# Designing a minibinder against peptide deformylase

A lone cysteine, the conserved metal ligand of this enzyme family, marks the target site on peptide deformylase from Solirubrobacterales bacterium. All structures and binding effects described here are computed, and nothing has been measured.

Target sequence: MLKSRSSEVTDFDEALALEIERMFELMKDGLGVGLAAPQAGKLRRLLVFQTNADAIPQELVNPEIEWLSDETEVAAEGCLSIPRVIVDVDRPLYARVRGRDRSGAEVLIEASGHEARVLQHEIDHLDGVLILDRTEKKQRKGAMKALRRGESYSPHEED

Starting 63-residue minibinder: MNYPLDPEAEGYRLAMRYRAAMKRATTREERIRELRRFIRIAKRKGNDFAYKRLKAQLAEVSQ

Each variant is made from and compared with the template, the best design so far. Replacements are always in the binder.

1. What do Y3I in the N-terminal loop and L54R and Q57V in helix 3 do? Result: Computed binding goes down sharply. In the template, Leu54 rests on target Leu31 and Gln57 hydrogen-bonds to the backbone of target Lys28. The variant has no reliable pose. A charge beside leucine and the loss of an amide are plausible, inseparable causes.

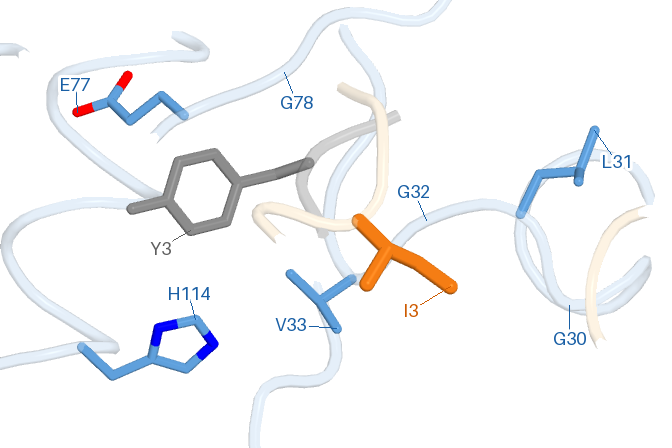
Y3I near target Gly32, Val33 and His114, with the old side chain gray, the new one orange and target residues blue. Each close-up shows one of several predicted models, with close polar atoms joined by dashes; the text goes by what most predictions agree on, which may be fewer bonds.

2. How does N2Y in the loop fare with Y12R and R19Q in helix 1? Result: Computed binding falls. Binder Tyr12 normally lies against target Gly78 and Ile86, and binder Arg19 against target Gly30 and Leu80. That packing may be disturbed, though the variant cannot be placed confidently.

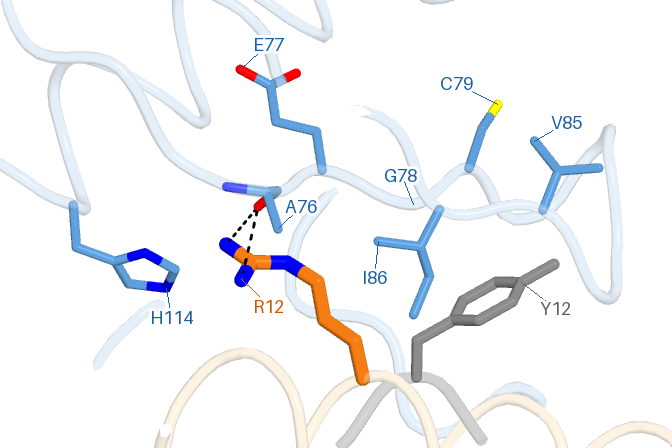
Y12R near target Gly78, Cys79 and Ile86.

3. What follows from A9E, R19F and L54A? Result: Computed binding goes down, leaving the pose uncertain. Glutamate puts a charge where alanine meets target Ile86, and the shorter residue 54 offers less to target Leu31. Either could weaken hydrophobic contact.

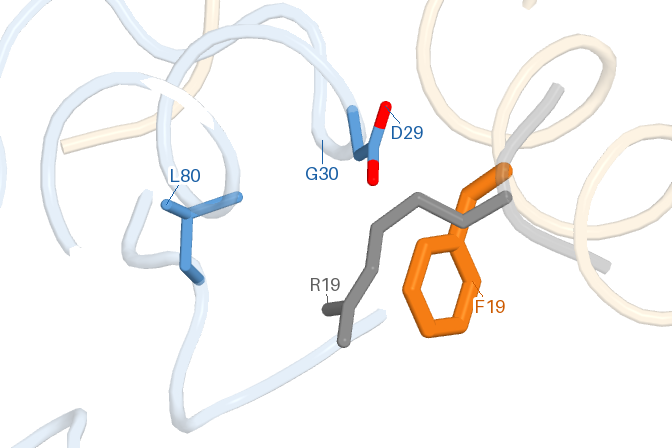
R19F near target Asp29, Gly30 and Leu80.

4. What about P7F with R53D? Result: There is a large drop in computed binding. Binder Pro7 has no lasting contact, whereas binder Arg53 hydrogen-bonds to target Gln50 and the backbone of target Met27 and Gly32. No dependable pose emerges, but aspartate cannot donate such bonds, making it the likelier cause.

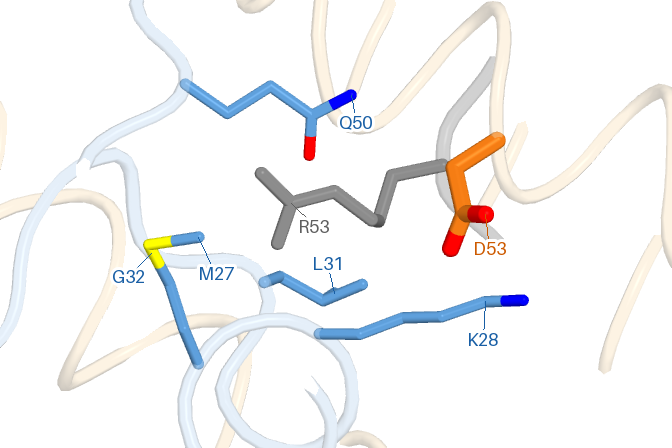
R53D near target Met27, Gly32 and Gln50.

5. How do M1T and Y12N compare with the template? Result: Computed binding stays about level. The pose shifts, with binder residue 1 leaving target Leu35 and Leu80 and residue 12 keeping only its contact with target Gly78. The contacts do not explain why these losses cost so little.

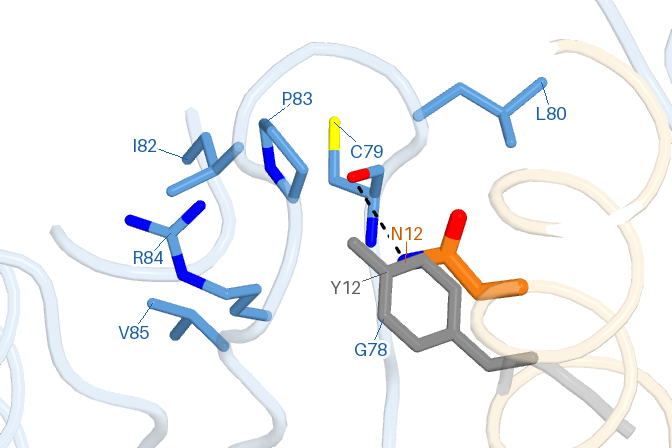
Y12N near target Gly78, Ile82 and Arg84.

6. What happens with E10Q and Y18N, both in helix 1? Result: The pair sends computed binding down. Binder Glu10 has no steady partner, but binder Tyr18 covers target Leu31. A small polar asparagine probably covers it poorly, although no trustworthy pose confirms this.

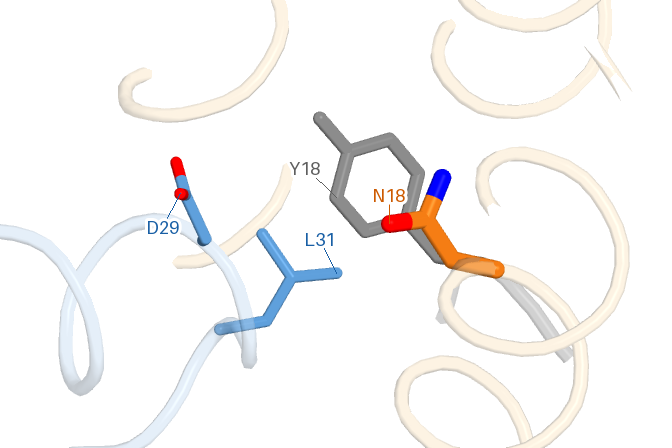
Y18N near target Asp29 and Leu31.

7. Do R13V and A15V make a difference? Result: Computed binding is essentially unchanged. Binder Val15 still meets target Leu31. In a shifted pose, binder Met1 gains contacts with target Gly34, Glu77 and Arg117 while binder Ala9 and Gln57 lose contacts, perhaps an even trade.

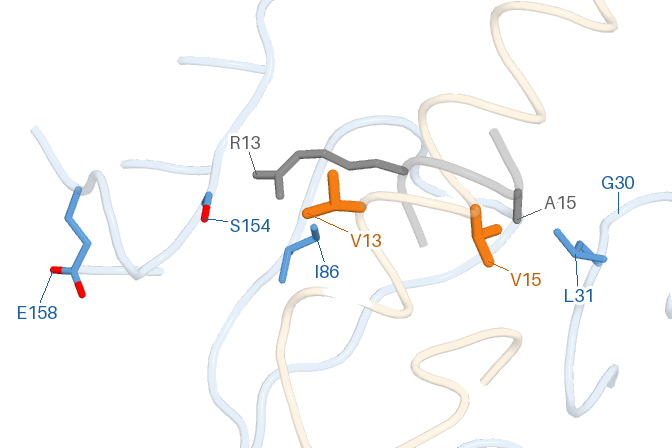
A15V and R13V near target Leu31, Ile86 and Ser154.

8. What is the effect of L5F, E10D and R13M? Result: Computed binding holds roughly steady. Binder positions 5 and 10 lack stable contacts before and after. The new methionine settles against target Ile86 without evident benefit.

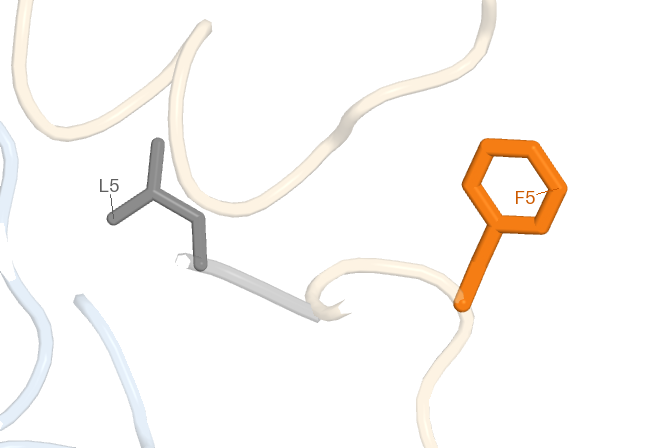
L5F, with the old binder laid onto the new pose and no target residue close enough to draw.

9. How do Y3F, A9R and F49V fare? Result: Computed binding goes down. Binder Phe49, in helix 3, spans target Val33, Thr51, Asn52 and Ala53. Valine may be too small for that patch, or arginine too bulky beside target Ile86; the new pose is unresolved.

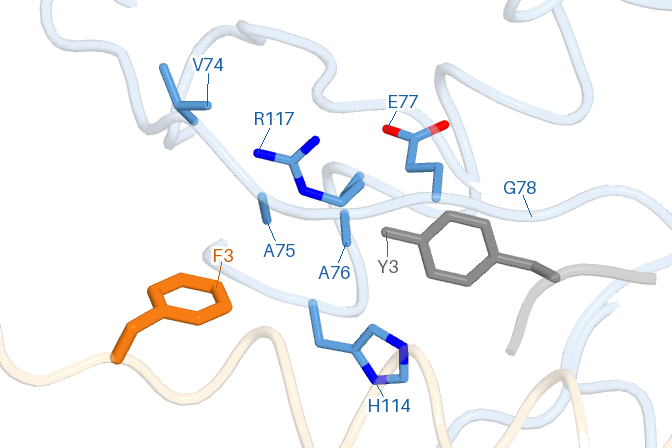
Y3F, laid onto the earlier design's pose, near target Glu77, His114 and Arg117.

10. What do N2M, E10D and R53I bring? Result: Computed binding goes up, and this becomes the template. Where asparagine only grazes the site, binder Met2 nestles among target Val33, Glu77, Arg117, Val118 and His121, its backbone hydrogen-bonding to target Val33, Gly34 and Glu122. Binder Asp10 remains unengaged, and Ile53 gives up arginine's hydrogen bonds while touching target Leu31 and Ala53. Filling the pocket with a flexible, nonpolar side chain plausibly outweighs that loss.

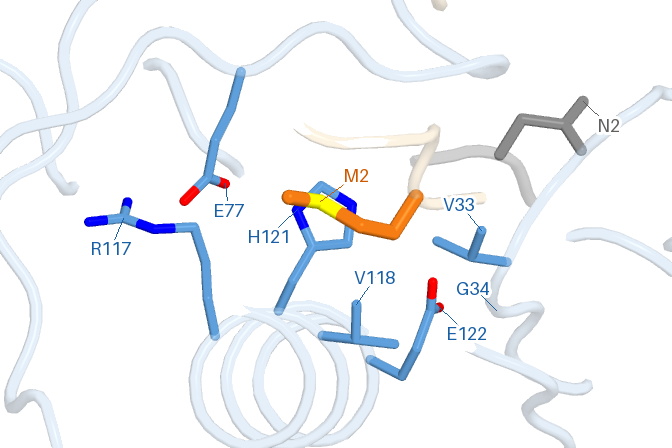
N2M near target Val33, Val118, His121 and Glu122.

11. What about L5F, A15Q and L54I? Result: Computed binding drops steeply, with no credible pose. Binder Leu5 now contacts target His114, so the phenylalanine tolerated in variant 8 may no longer fit. The other replacements, both near target Leu31, could also contribute.

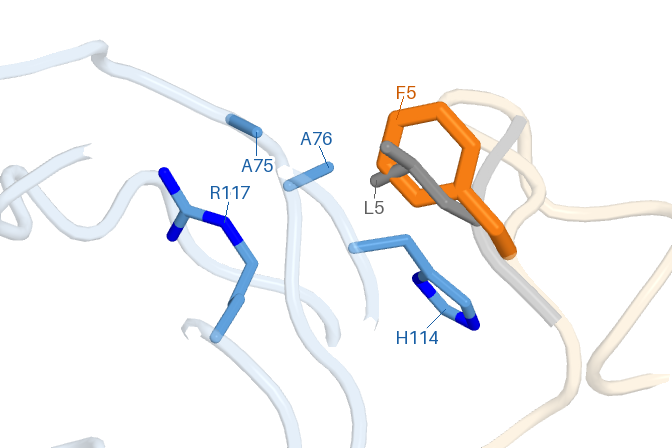
L5F near target Ala76, His114 and Arg117.

12. What happens when Y3F and Y12I accompany I53R? Result: Computed binding rises, and all three are kept. Binder Arg53 recovers its hydrogen bonds. Ile12 loses tyrosine's bonds to the target backbone but lies against target Ala76, Glu77 and Ile86, while binder Phe3 makes only glancing contact. The restored arginine is a likely contributor, though it is not tested alone.

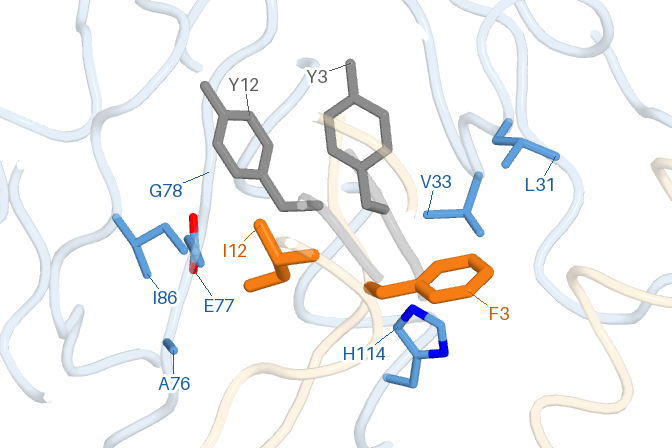
Y3F and Y12I near target Leu31, Glu77, Ile86 and His114.

13. How does the template respond to A15W, K52D and R53W? Result: Computed binding goes far down. Binder Lys52 forms a salt bridge with target Asp54, which aspartate would repel. The tryptophans may crowd target Leu31, and one removes the arginine. Without a reliable pose, these remain inferences.

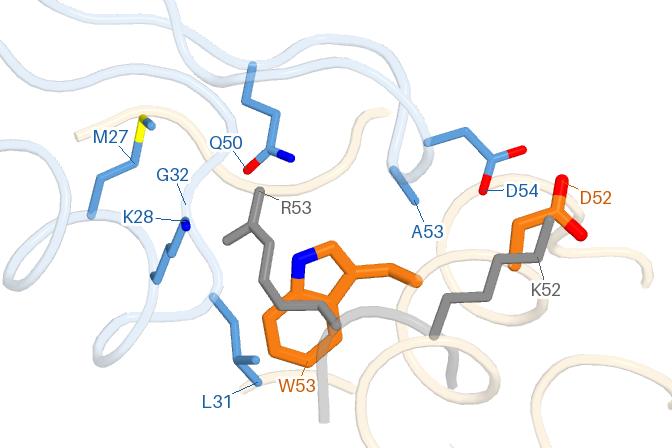
R53W and K52D near target Leu31, Gln50 and Asp54.

14. What follows from M1R, R53F and E60K? Result: A steep fall in computed binding, and no settled pose. Lysine should ease the repulsion between binder Glu60 and target Glu25. However, residue 1 brings a charge to target Leu35 and Leu80, and phenylalanine cannot supply the hydrogen bonds of binder Arg53.

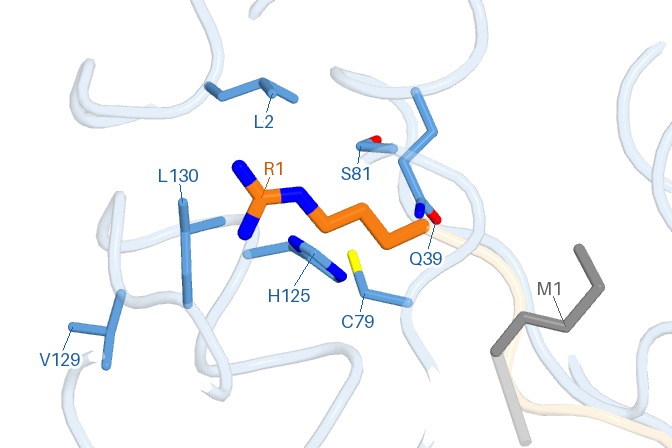
M1R, laid onto the earlier design's pose, near target Gln39, Cys79 and His125.

15. What do R31K in helix 2 and Q57L do? Result: They take computed binding up and join the template. Binder residue 31 has no steady contact either way. Leu57 rests against target Asp29 in place of glutamine's hydrogen bond, and binder Arg53 gains a bond to the backbone of target Lys28, suggesting that helix 3 seats better.

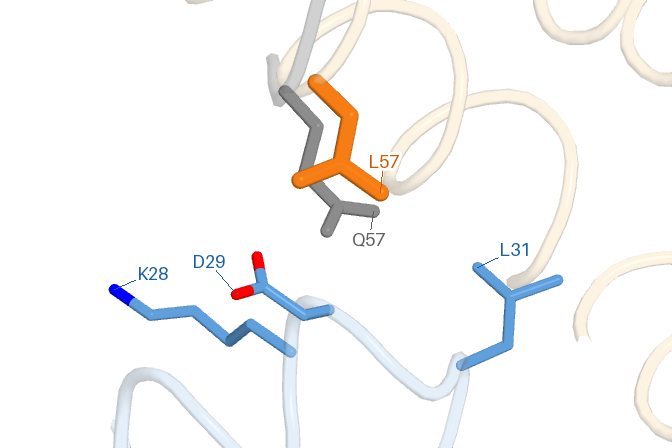
Q57L near target Lys28, Asp29 and Leu31.

16. How do the loop replacements P4K and L5G fare? Result: Computed binding goes up, and both carry forward. Lys4 keeps proline's contact with target Val33, reaches target His114 and hydrogen-bonds to the backbone of target Thr51. Gly5 mostly releases that histidine, perhaps making room. Binder Arg13 and Arg17 also engage target Glu158, the latter through a salt bridge.

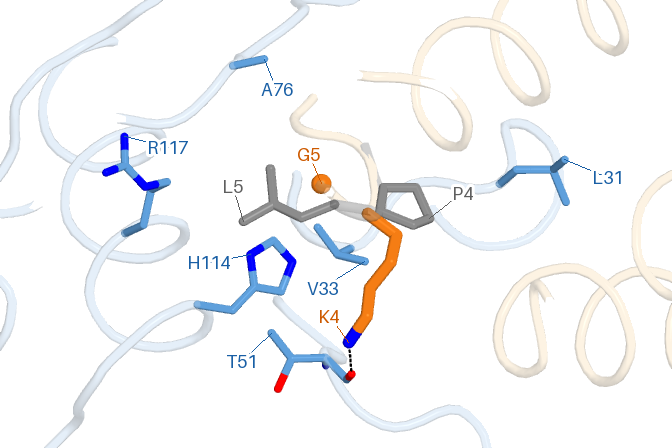
P4K and L5G near target Val33, Thr51 and His114.

17. What is the effect of M2R with F3Y? Result: Computed binding hardly moves. Yet the pose shifts and both residues lose steady contact, including methionine's hold on the pocket. Binder Ile12 and Arg19 gain contacts with target Gly78 and Gly30, respectively, but these scarcely explain the tie.

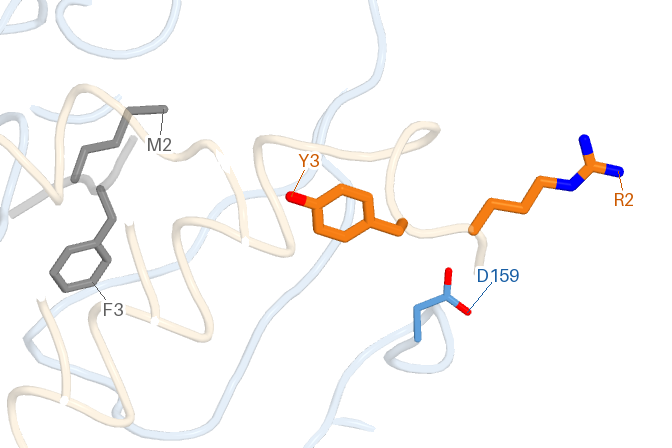
M2R and F3Y with target Asp159, the old binder laid onto the new pose.

18. What about D6K, M16A and L54I? Result: Computed binding climbs, making this the template. Binder Lys6 has no stable partner, Ala16 gives up packing against target Gly78, Pro83 and Ile86, and Ile54 stays on target Leu31. Binder Met1 and Met2 shed some contacts, but the Phe3 backbone bonds to target His114 and binder Glu8 meets target Ala75 and Ala76, so the benefit may be indirect.

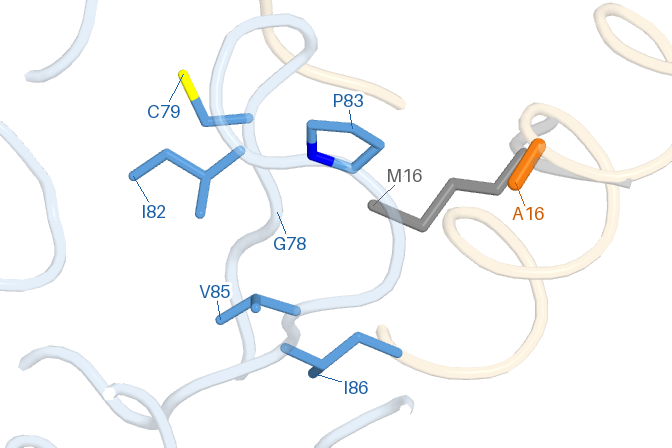
M16A near target Gly78, Pro83 and Ile86.

19. What do M1F, K4E and R53K produce? Result: Computed binding goes down sharply. Binder Phe1 takes over the pocket from Met2, which loses its backbone bonds to target Val33 and Gly34. Glu4 drops the bond to target Thr51, and Lys53 bonds to target Gln50 but no longer to the target backbone. A new salt bridge from binder Glu60 to target Lys28 apparently cannot compensate.

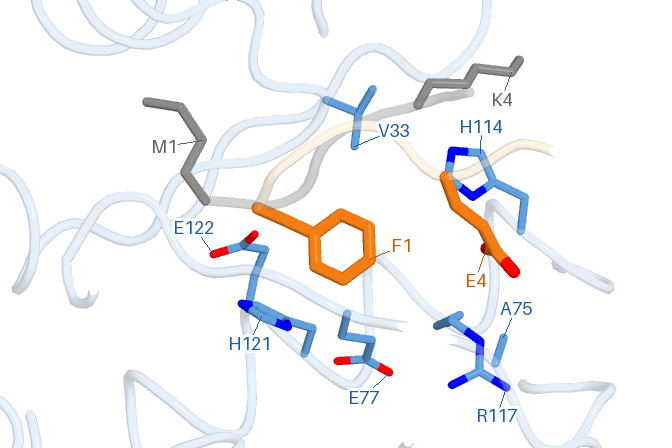
M1F and K4E near target Val33, His114, Arg117 and His121.

The best design overall is variant 18, with computed binding far above that of the start. It carries N2M, Y3F, P4K, L5G, D6K, E10D, Y12I, M16A, R31K, L54I and Q57L, and its interface is confidently predicted.

Final sequence: MMFKGKPEADGIRLAARYRAAMKRATTREEKIRELRRFIRIAKRKGNDFAYKRIKALLAEVSQ

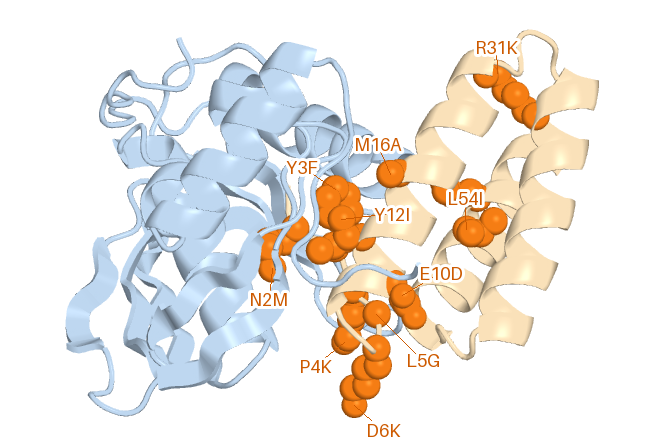
The final complex, with the target pale blue, the binder pale orange and side chains that differ from the start as orange spheres.

The predictions favor an N-terminal loop that pairs with the backbone of target Val33 and Gly34 and carries flexible, nonpolar side chains: Met1 against target Leu35 and Leu80, and Met2 against target Val118 and His121. Neither methionine proves indispensable, since shifted poses can tie without one or the other. Binder Lys4 adds a long hydrogen-bond donor that reaches target Thr51.

Along the helices, they favor nonpolar cover for target Ile86 from binder Ala9 and Ile12, for target Leu31 from binder Tyr18 and Ile54, and for target Val33 from binder Phe49. Positive side chains at binder positions 17 and 52 complement target Glu158 and Asp54, and arginine at 53 supplies a network of hydrogen bonds to the target backbone.

They disfavor charges at binder positions 9 and 54, smaller replacements for the aromatics at 18 and 49, acids at 4 and 52, and most replacements of Arg53. Because every variant combines replacements, each of these preferences is an inference.